A binder for the flagellar protein FlgN from Ectobacillus has to satisfy two kinds of chemistry at once. The site is largely helical, and it mixes leucines, isoleucines and methionines, which offer greasy surface to cover, with glutamines and glutamates, whose polar groups need partners when they are shielded from water. Each binder side chain must suit its own small part of this mosaic.

The target sequence, which may be one domain of the protein, was: MYERFISCMKSIGSTYKEITSVGNQVHMLLIEKKVKDMQPLQMQVMKLLEELQQKEAEIASLLPSGSVEEVMLTSSEREYVEALVAEIRREEQNARQVLKRNQYALQLQISITENIVDCISDMHMEQHHNSQLFVNELL

The starting design, a 68-residue minibinder, was: NKIKKKFEKKLEKLEKKLEKIEKKKKKSGDDDDMPLNHALASVYLRILKAYNQYQLDLYKEIVKERKN

Backbone model:
Amino acid sequence: MYERFISCMKSIGSTYKEITSVGNQVHMLLIEKKVKDMQPLQMQVMKLLEELQQKEAEIASLLPSGSVEEVMLTSSEREYVEALVAEIRREEQNARQVLKRNQYALQLQISITENIVDCISDMHMEQHHNSQLFVNELL
Amino acid sequence: NKIKKKFEKKLEKLEKKLEKIEKKKKKSGDDDDMPLNHALASVYLRILKAYNQYQLDLYKEIVKERKN
């Protein structure tokens, strides 16, 4: 029981690390304006989050009353689990920060693109050389 | 489940808008129609943002349900 609990916790930590890694790749593709290449990575992050839900459900099934303290009653095992929890919290925060950064970056690109459309409509400009190049890079 | 339904509804709306813009671009036959190209790019970015918002919402749900 203890060994399976530890294995599942390590798997959760690894999943958060994977989310961070893929999320960083999404950010790099956005910087390179390769928007169409981003969608497979977004799907991969969604898959990793769904796997994370399953692993969290597995941990819940290993706890008799939903209390982690019931599993770690020895002082040695408690110290090890507390170290794992701390590591998982760091990896969780890393993954969250990457996803938040991607959200902000996407919103900025949306605002830029839509502001250019509004400018074109208001000024009746036929061609916006820099604007056209930027949009073509995104597509 | 509520988060997933909200996302699916938003995605469906955006995909319909994408389809309309693609039809207009095909109908015009002008690949250099700047307003249509910008509208298409905006919808693509909004679809990607909708995916990312769902990821954040799902992440928040997972963390909220965790018991220490």

All structures and binding effects described here came from prediction, and none was measured in a laboratory. The binder had two helices, the second of which made nearly all the initial contacts. In each round, one or two swaps were made in the baseline, meaning the best design so far, and the variant was compared with it.

Round 1 swapped arginine 66 to lysine, and predicted affinity was lower. From a loop near the binder's end, Arg66 had formed salt bridges with the target's Glu56 and Glu92 and a hydrogen bond with its Tyr16. Lysine kept the positive charge but merely rested against Glu56. Arginine's broad guanidinium group can address several partners together, which lysine's compact amino group apparently could not do here. The baseline stayed as it was.

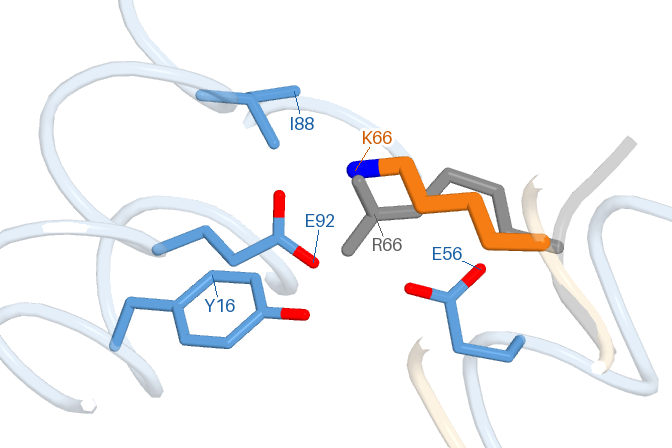
Arginine 66 to lysine near the target's Tyr16, Glu56 and Glu92, with the old side chain gray, the new one orange and target residues blue. Throughout, dashed lines are the polar contacts of just the one model drawn; the text follows the consensus of the predictions, so the two can differ.

In round 2, isoleucine 62 to serine weakened the modelled interaction. Ile62, late in the second helix, had lain against the target's Leu49, Leu52, Gln53 and Glu56. Serine traded that packing for a hydrogen bond to Glu56, while the binder's Met34 and His38 lost contacts farther away. The new bond seemingly did not make up for these losses, and the swap was dropped.

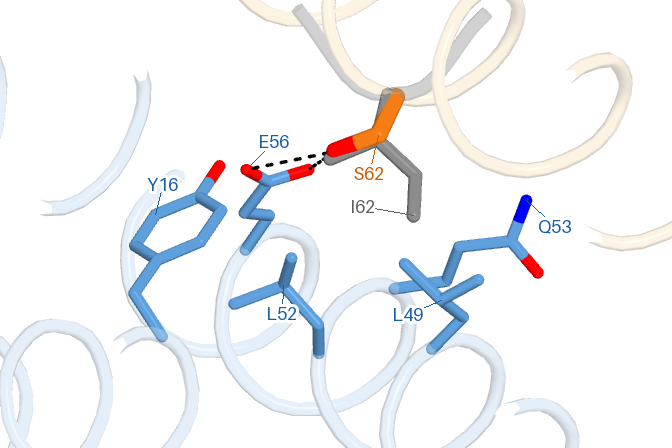
Isoleucine 62 to serine beside the target's Leu49, Leu52, Gln53 and Glu56.

Round 3 combined alanine 41 to isoleucine with tyrosine 51 to proline, a pair strongly disfavored by the calculation. No reliable bound arrangement emerged. Ala41 had only grazed the target, whereas Tyr51 had hydrogen-bonded to the target's Gln39 and packed against Gln42, Met43 and Met46. Proline lacks a backbone NH and tends to disrupt the middle of a helix, making it the likelier cause, although crowding by isoleucine could not be excluded. Neither swap was kept.

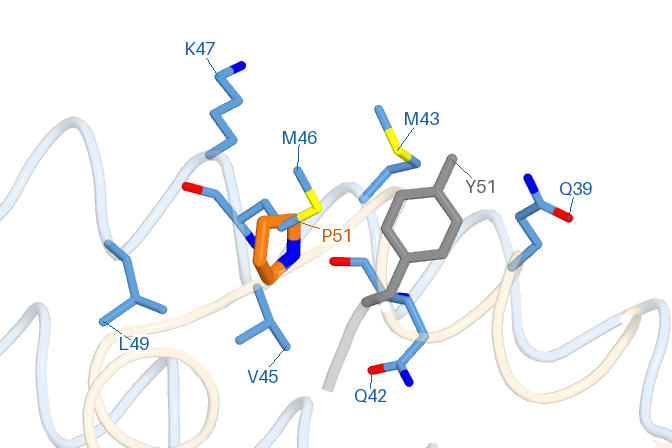
Tyrosine 51 to proline, with the variant laid onto the baseline pose near the target's Gln39, Gln42, Met43 and Met46.

Tyrosine 54 to glutamine, in round 4, was predicted to impair binding severely and was discarded. Both side chains touched the target's Met46, but the binder shifted, and its Met34 and His38 lost contacts with the target's His128, Gln132 and Ser131. An aromatic ring against methionine may have steadied the helix better than a flexible amide, though the local contacts did not explain so large an effect.

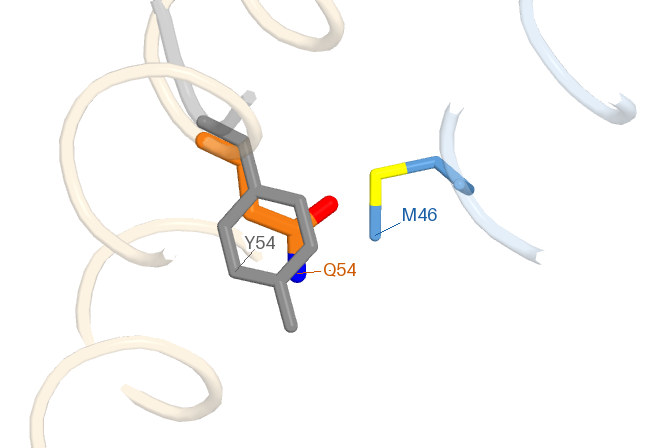
Tyrosine 54 to glutamine next to the target's Met46.

Round 5 changed asparagine 52 to valine, and predicted affinity was much lower. In the middle of the binding helix, Asn52 had hydrogen-bonded to the backbone of the target's Leu99 and to Gln103, while packing against Asn102 and Leu106. Valine still touched Gln103 and Leu106 but lost the hydrogen bonds. A branched, nonpolar group probably fitted poorly among these polar neighbors. Asparagine was retained.

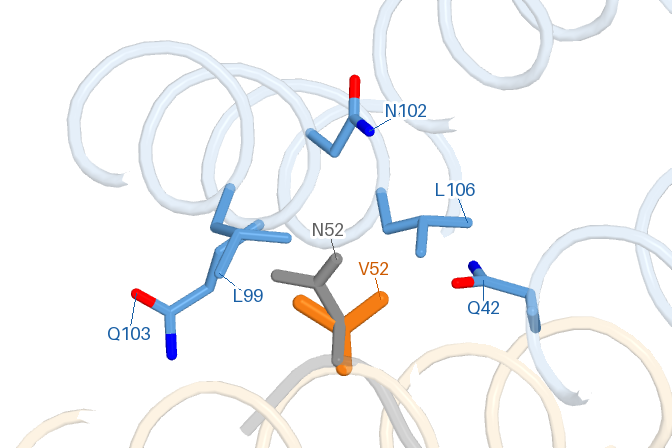
Asparagine 52 to valine among the target's Leu99, Asn102, Gln103 and Leu106.

With leucine 45 to threonine and lysine 67 to tyrosine in round 6, the modelled interaction got weaker. Threonine preserved the contacts of the binder's Leu45 with the target's Gln109 and Ile110, albeit with less hydrocarbon to offer. In the binder's terminal loop, Lys67 had touched the target's Gly66, while tyrosine found no lasting partner. Either change could have been responsible, and both were set aside.

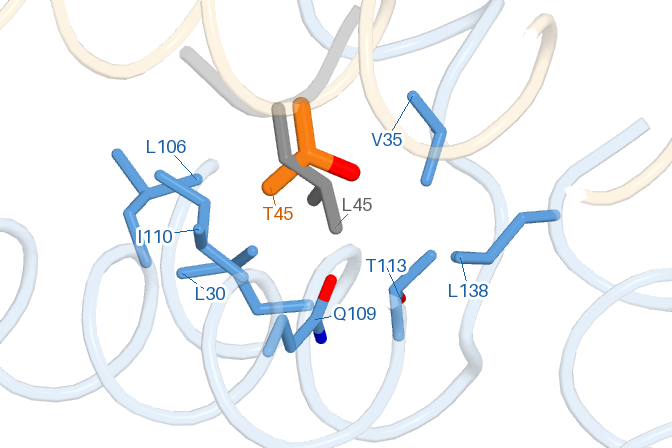
Leucine 45 to threonine near the target's Gln109 and Ile110.

Round 7 paired leucine 58 to aspartate with tyrosine 59 to asparagine. The calculation heavily disfavored the variant and could not place it on the target with confidence. Both original side chains had covered the target's Leu49, and Tyr59 had also packed against Glu92 and Arg96 and hydrogen-bonded to the Glu92 backbone. Shortening both plausibly left Leu49 uncovered, and aspartate may have been repelled by the target's nearby Glu50. The baseline was unchanged.

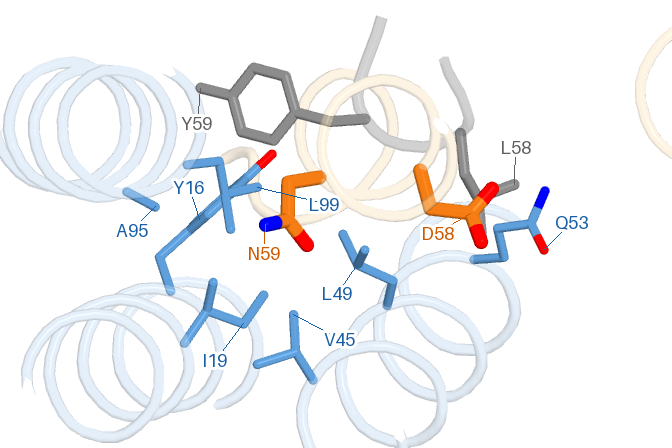
Leucine 58 to aspartate and tyrosine 59 to asparagine, with the variant laid onto the baseline pose near the target's Tyr16, Leu49, Gln53 and Leu99.

In round 8, leucine 48 to phenylalanine together with tyrosine 51 to tryptophan left predicted affinity about the same. Like leucine, Phe48 packed against the target's Val35, Met38, Gln39 and Leu106, and it added packing on Gln42. Trp51 stayed against the target's Gln42, Met43 and Met46 but gave up the hydrogen bond to Gln39. The larger rings were accommodated without net benefit and were not adopted.

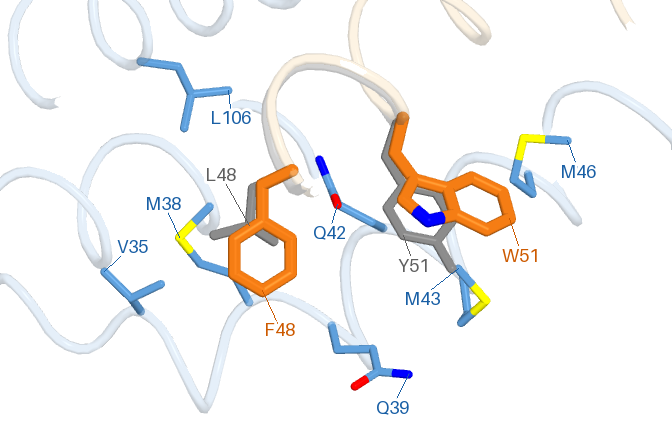
Leucine 48 to phenylalanine and tyrosine 51 to tryptophan along the target's Val35, Met38, Gln39, Gln42, Met43 and Met46.

Round 9 made the single swap of leucine 48 to tryptophan, which the calculation neither favored nor disfavored. Tryptophan packed against the target's Met38, Gln39 and Leu106 and gained a hydrogen bond to the Val35 backbone, but the binder's Tyr51 lost its bond to Gln39. Position 48 evidently had room for a large side chain, yet bulk alone seemed to earn nothing. Leucine stayed.

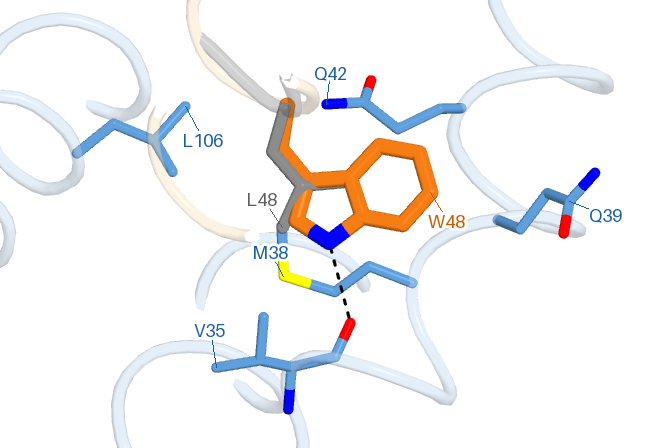
Leucine 48 to tryptophan among the target's Val35, Met38, Gln39 and Leu106.

For round 10, tyrosine 59 to histidine was joined by isoleucine 62 to asparagine, and the modelled interaction hardly changed. His59 lost the target's Leu49 but maintained packing on Glu92 and Arg96 and the bond to the Glu92 backbone. Asn62 only brushed the surface isoleucine had covered. New contacts from the binder's Asn37, Tyr44 and Leu45 to the target's C-terminal region may have compensated, so isoleucine was not indispensable in this combination. The pair was not carried forward.

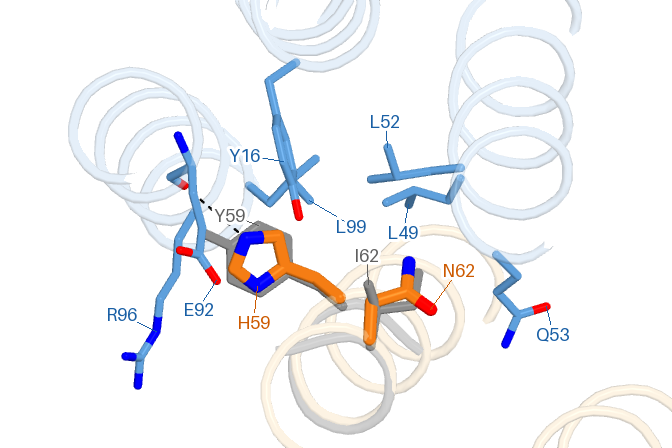
Tyrosine 59 to histidine and isoleucine 62 to asparagine near the target's Leu49, Leu52, Gln53, Glu92 and Arg96.

Asparagine 52 to serine, in round 11, was predicted to leave binding much as it was. The binder, however, took a different pose, in which serine hydrogen-bonded to the target's Gln42 instead of Leu99 and Gln103. Set beside the valine result, this suggested that a small polar group suited position 52, though the altered pose made the comparison uncertain. The baseline kept asparagine.

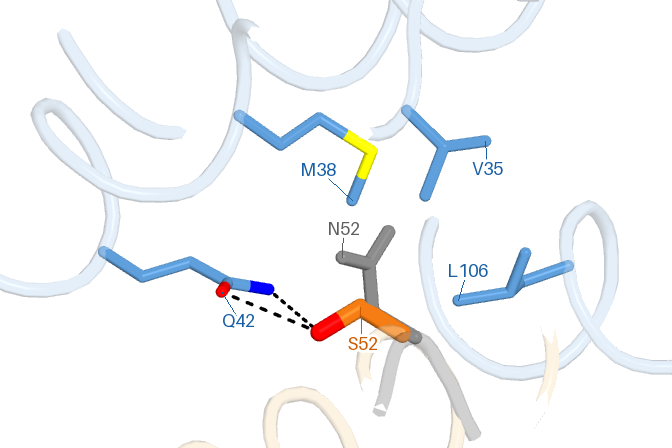
Asparagine 52 to serine, with the old binder laid onto the new pose near the target's Val35, Met38, Gln42 and Leu106.

Round 12 introduced arginine 46 to glutamine and glutamine 55 to histidine, and predicted affinity fell. Arg46 had packed on the target's Ile110 and formed a salt bridge with Glu114, whereas glutamine made no stable contact. Gln55 had hydrogen-bonded to the side chain and backbone of the target's Gln42, but histidine leaned on Leu99 instead, and the binder shifted. With polar anchors lost at both positions, the cost could not be assigned to either. Both swaps were dropped.

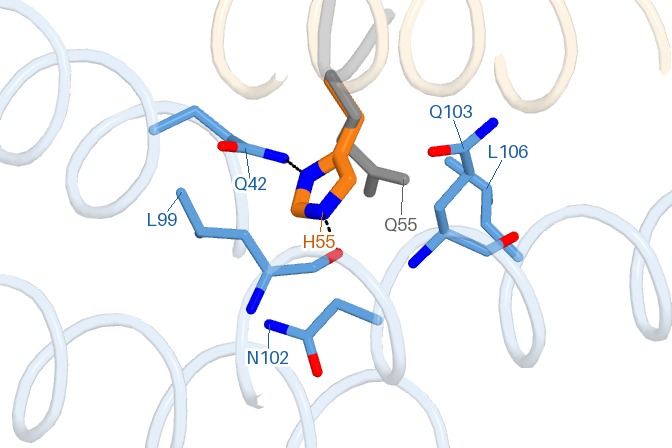
Glutamine 55 to histidine, with the old binder laid onto the new pose near the target's Gln42, Leu99 and Gln103.

In round 13, asparagine 37 to serine and leucine 58 to methionine made no appreciable difference to the modelled interaction. Binder position 37 lay at the fringe of the interface with either residue. Met58 retained leucine's contact with the target's Leu49 and also reached Glu50, but had no charge with which to pair with it. The baseline again stood.

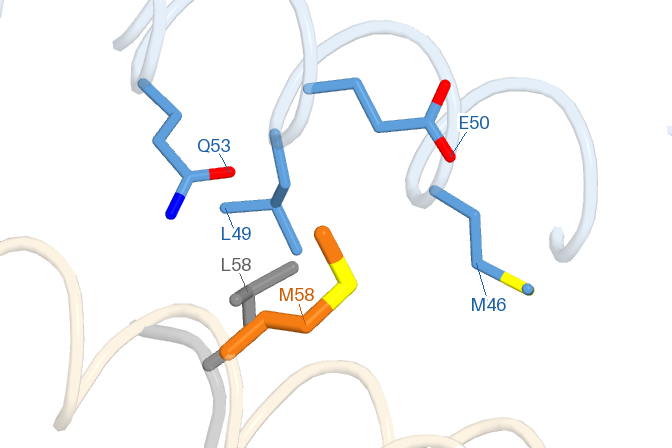
Leucine 58 to methionine beside the target's Leu49 and Glu50.

Round 14 combined proline 35 to leucine with leucine 58 to arginine, and predicted affinity was higher. Near the start of the second helix, Pro35 had scarcely reached the target's Val117 and Ile120, while leucine packed against both and against Phe134. Arg58 exchanged contact with the target's Leu49 for a salt bridge to Glu50 and a hydrogen bond to Gln53. Better hydrophobic coverage and complementary charge were both plausible contributors, but neither was tested alone. This variant became the baseline.

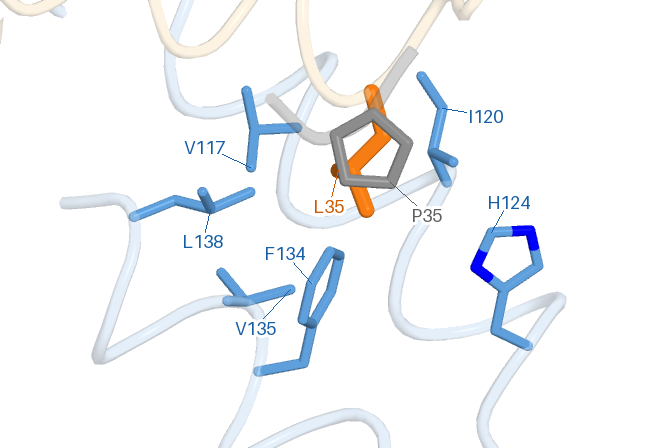
Proline 35 to leucine near the target's Val117, Ile120 and Phe134.

Round 15 swapped glutamine 55 to phenylalanine, and the modelled interaction became far weaker. The ring still packed on the target's Val45 and Leu49, but it lost Met46 and could not reproduce glutamine's hydrogen bonds to Gln42. The backbone bond between the binder's Leu48 and Gln42 also vanished. As with histidine earlier, the result suggested that the amide's pairing with Gln42 mattered more than an added ring. Glutamine was retained.

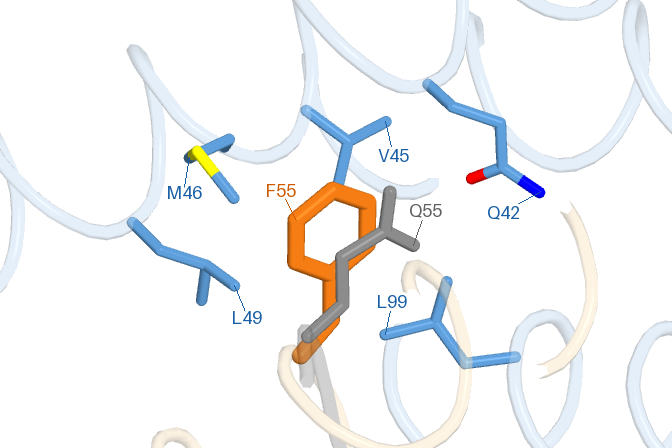
Glutamine 55 to phenylalanine among the target's Gln42, Val45, Met46 and Leu49.

Leucine 48 to glutamine, in round 16, was predicted to improve binding. Glutamine gave up leucine's contact with the target's Val35 but packed on Met38 and Leu106, kept the backbone bond to Gln42, and added hydrogen bonds to Gln39 and Gln42. Its methylenes could lie against nonpolar surface while its amide paired with the target's amides, which probably explained a gain that phenylalanine and tryptophan had not delivered. The swap joined Leu35 and Arg58 in the baseline.

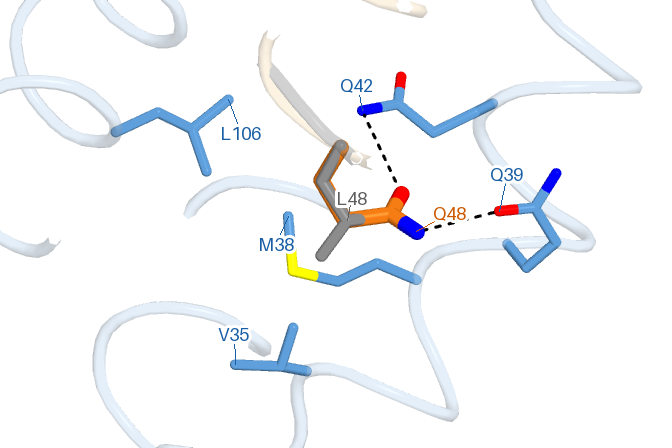
Leucine 48 to glutamine among the target's Met38, Gln39, Gln42 and Leu106.

Round 17 changed arginine 46 to glutamate and was disfavored by the calculation. Packing on the target's Ile110 survived, but the salt bridge with Glu114 gave way to neighboring negative charges. The binder's Lys17 and Lys24 also lost contacts with the target's Leu139 and Phe134. Together with the earlier variant carrying glutamine here, this pointed to a preference for positive charge opposite Glu114. The swap was not kept.

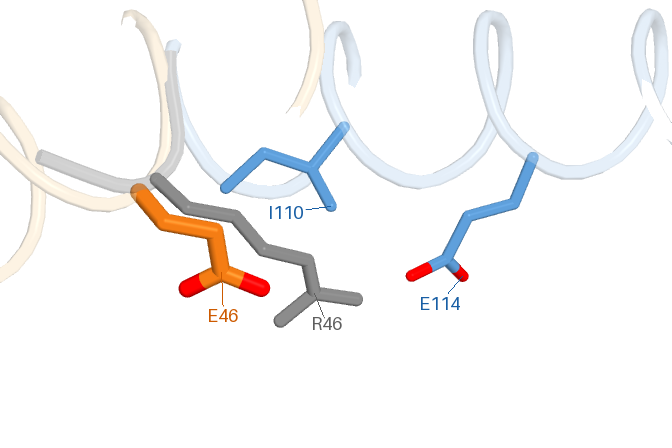
Arginine 46 to glutamate beside the target's Ile110 and Glu114.

The best design overall came from round 16 and carried proline 35 to leucine, leucine 48 to glutamine and leucine 58 to arginine. Its predicted affinity was far higher than that of the starting design, and its interface was modelled with confidence. Lys17, Ile21 and Lys24 of its first helix also engaged the target's C-terminal region.

Its sequence was: NKIKKKFEKKLEKLEKKLEKIEKKKKKSGDDDDMLLNHALASVYLRIQKAYNQYQLDRYKEIVKERKN

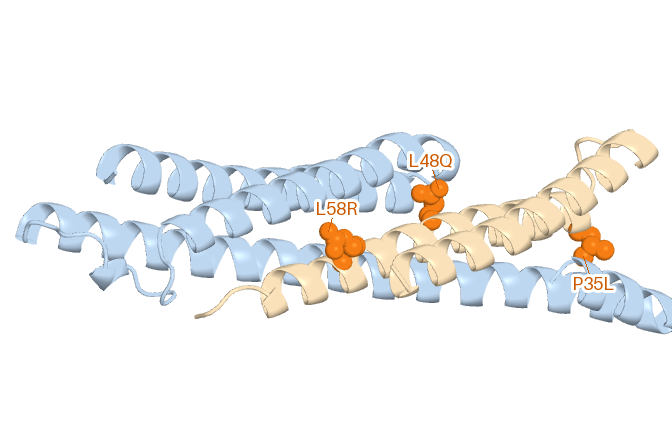
The whole final complex, with the target pale blue, the binder pale orange and the side chains that differ from the start as orange spheres.

For this target, the predictions favored an unbroken binding helix with polar side chains at its center: glutamines at binder positions 48 and 55 to pair with the target's Gln39 and Gln42, and asparagine at 52 for Gln103 and the Leu99 backbone. Around these they favored aromatic rings at 51 and 54 against the target's Met46, and a ring at 59 able to bond to the Glu92 backbone. Arginines at 46 and 66 suited the target's Glu114 and its Glu56 and Glu92, respectively. Arginine at 58, facing Glu50, and leucine at 35, covering Val117, Ile120 and Phe134, were favored as a pair. The calculations argued against purely nonpolar replacements at 52 and 55, glutamine at 54, serine at 62, lysine at 66 and negative charge at 46. On the evidence of paired swaps only, they also argued against a mid-helix proline and short polar residues at both 58 and 59.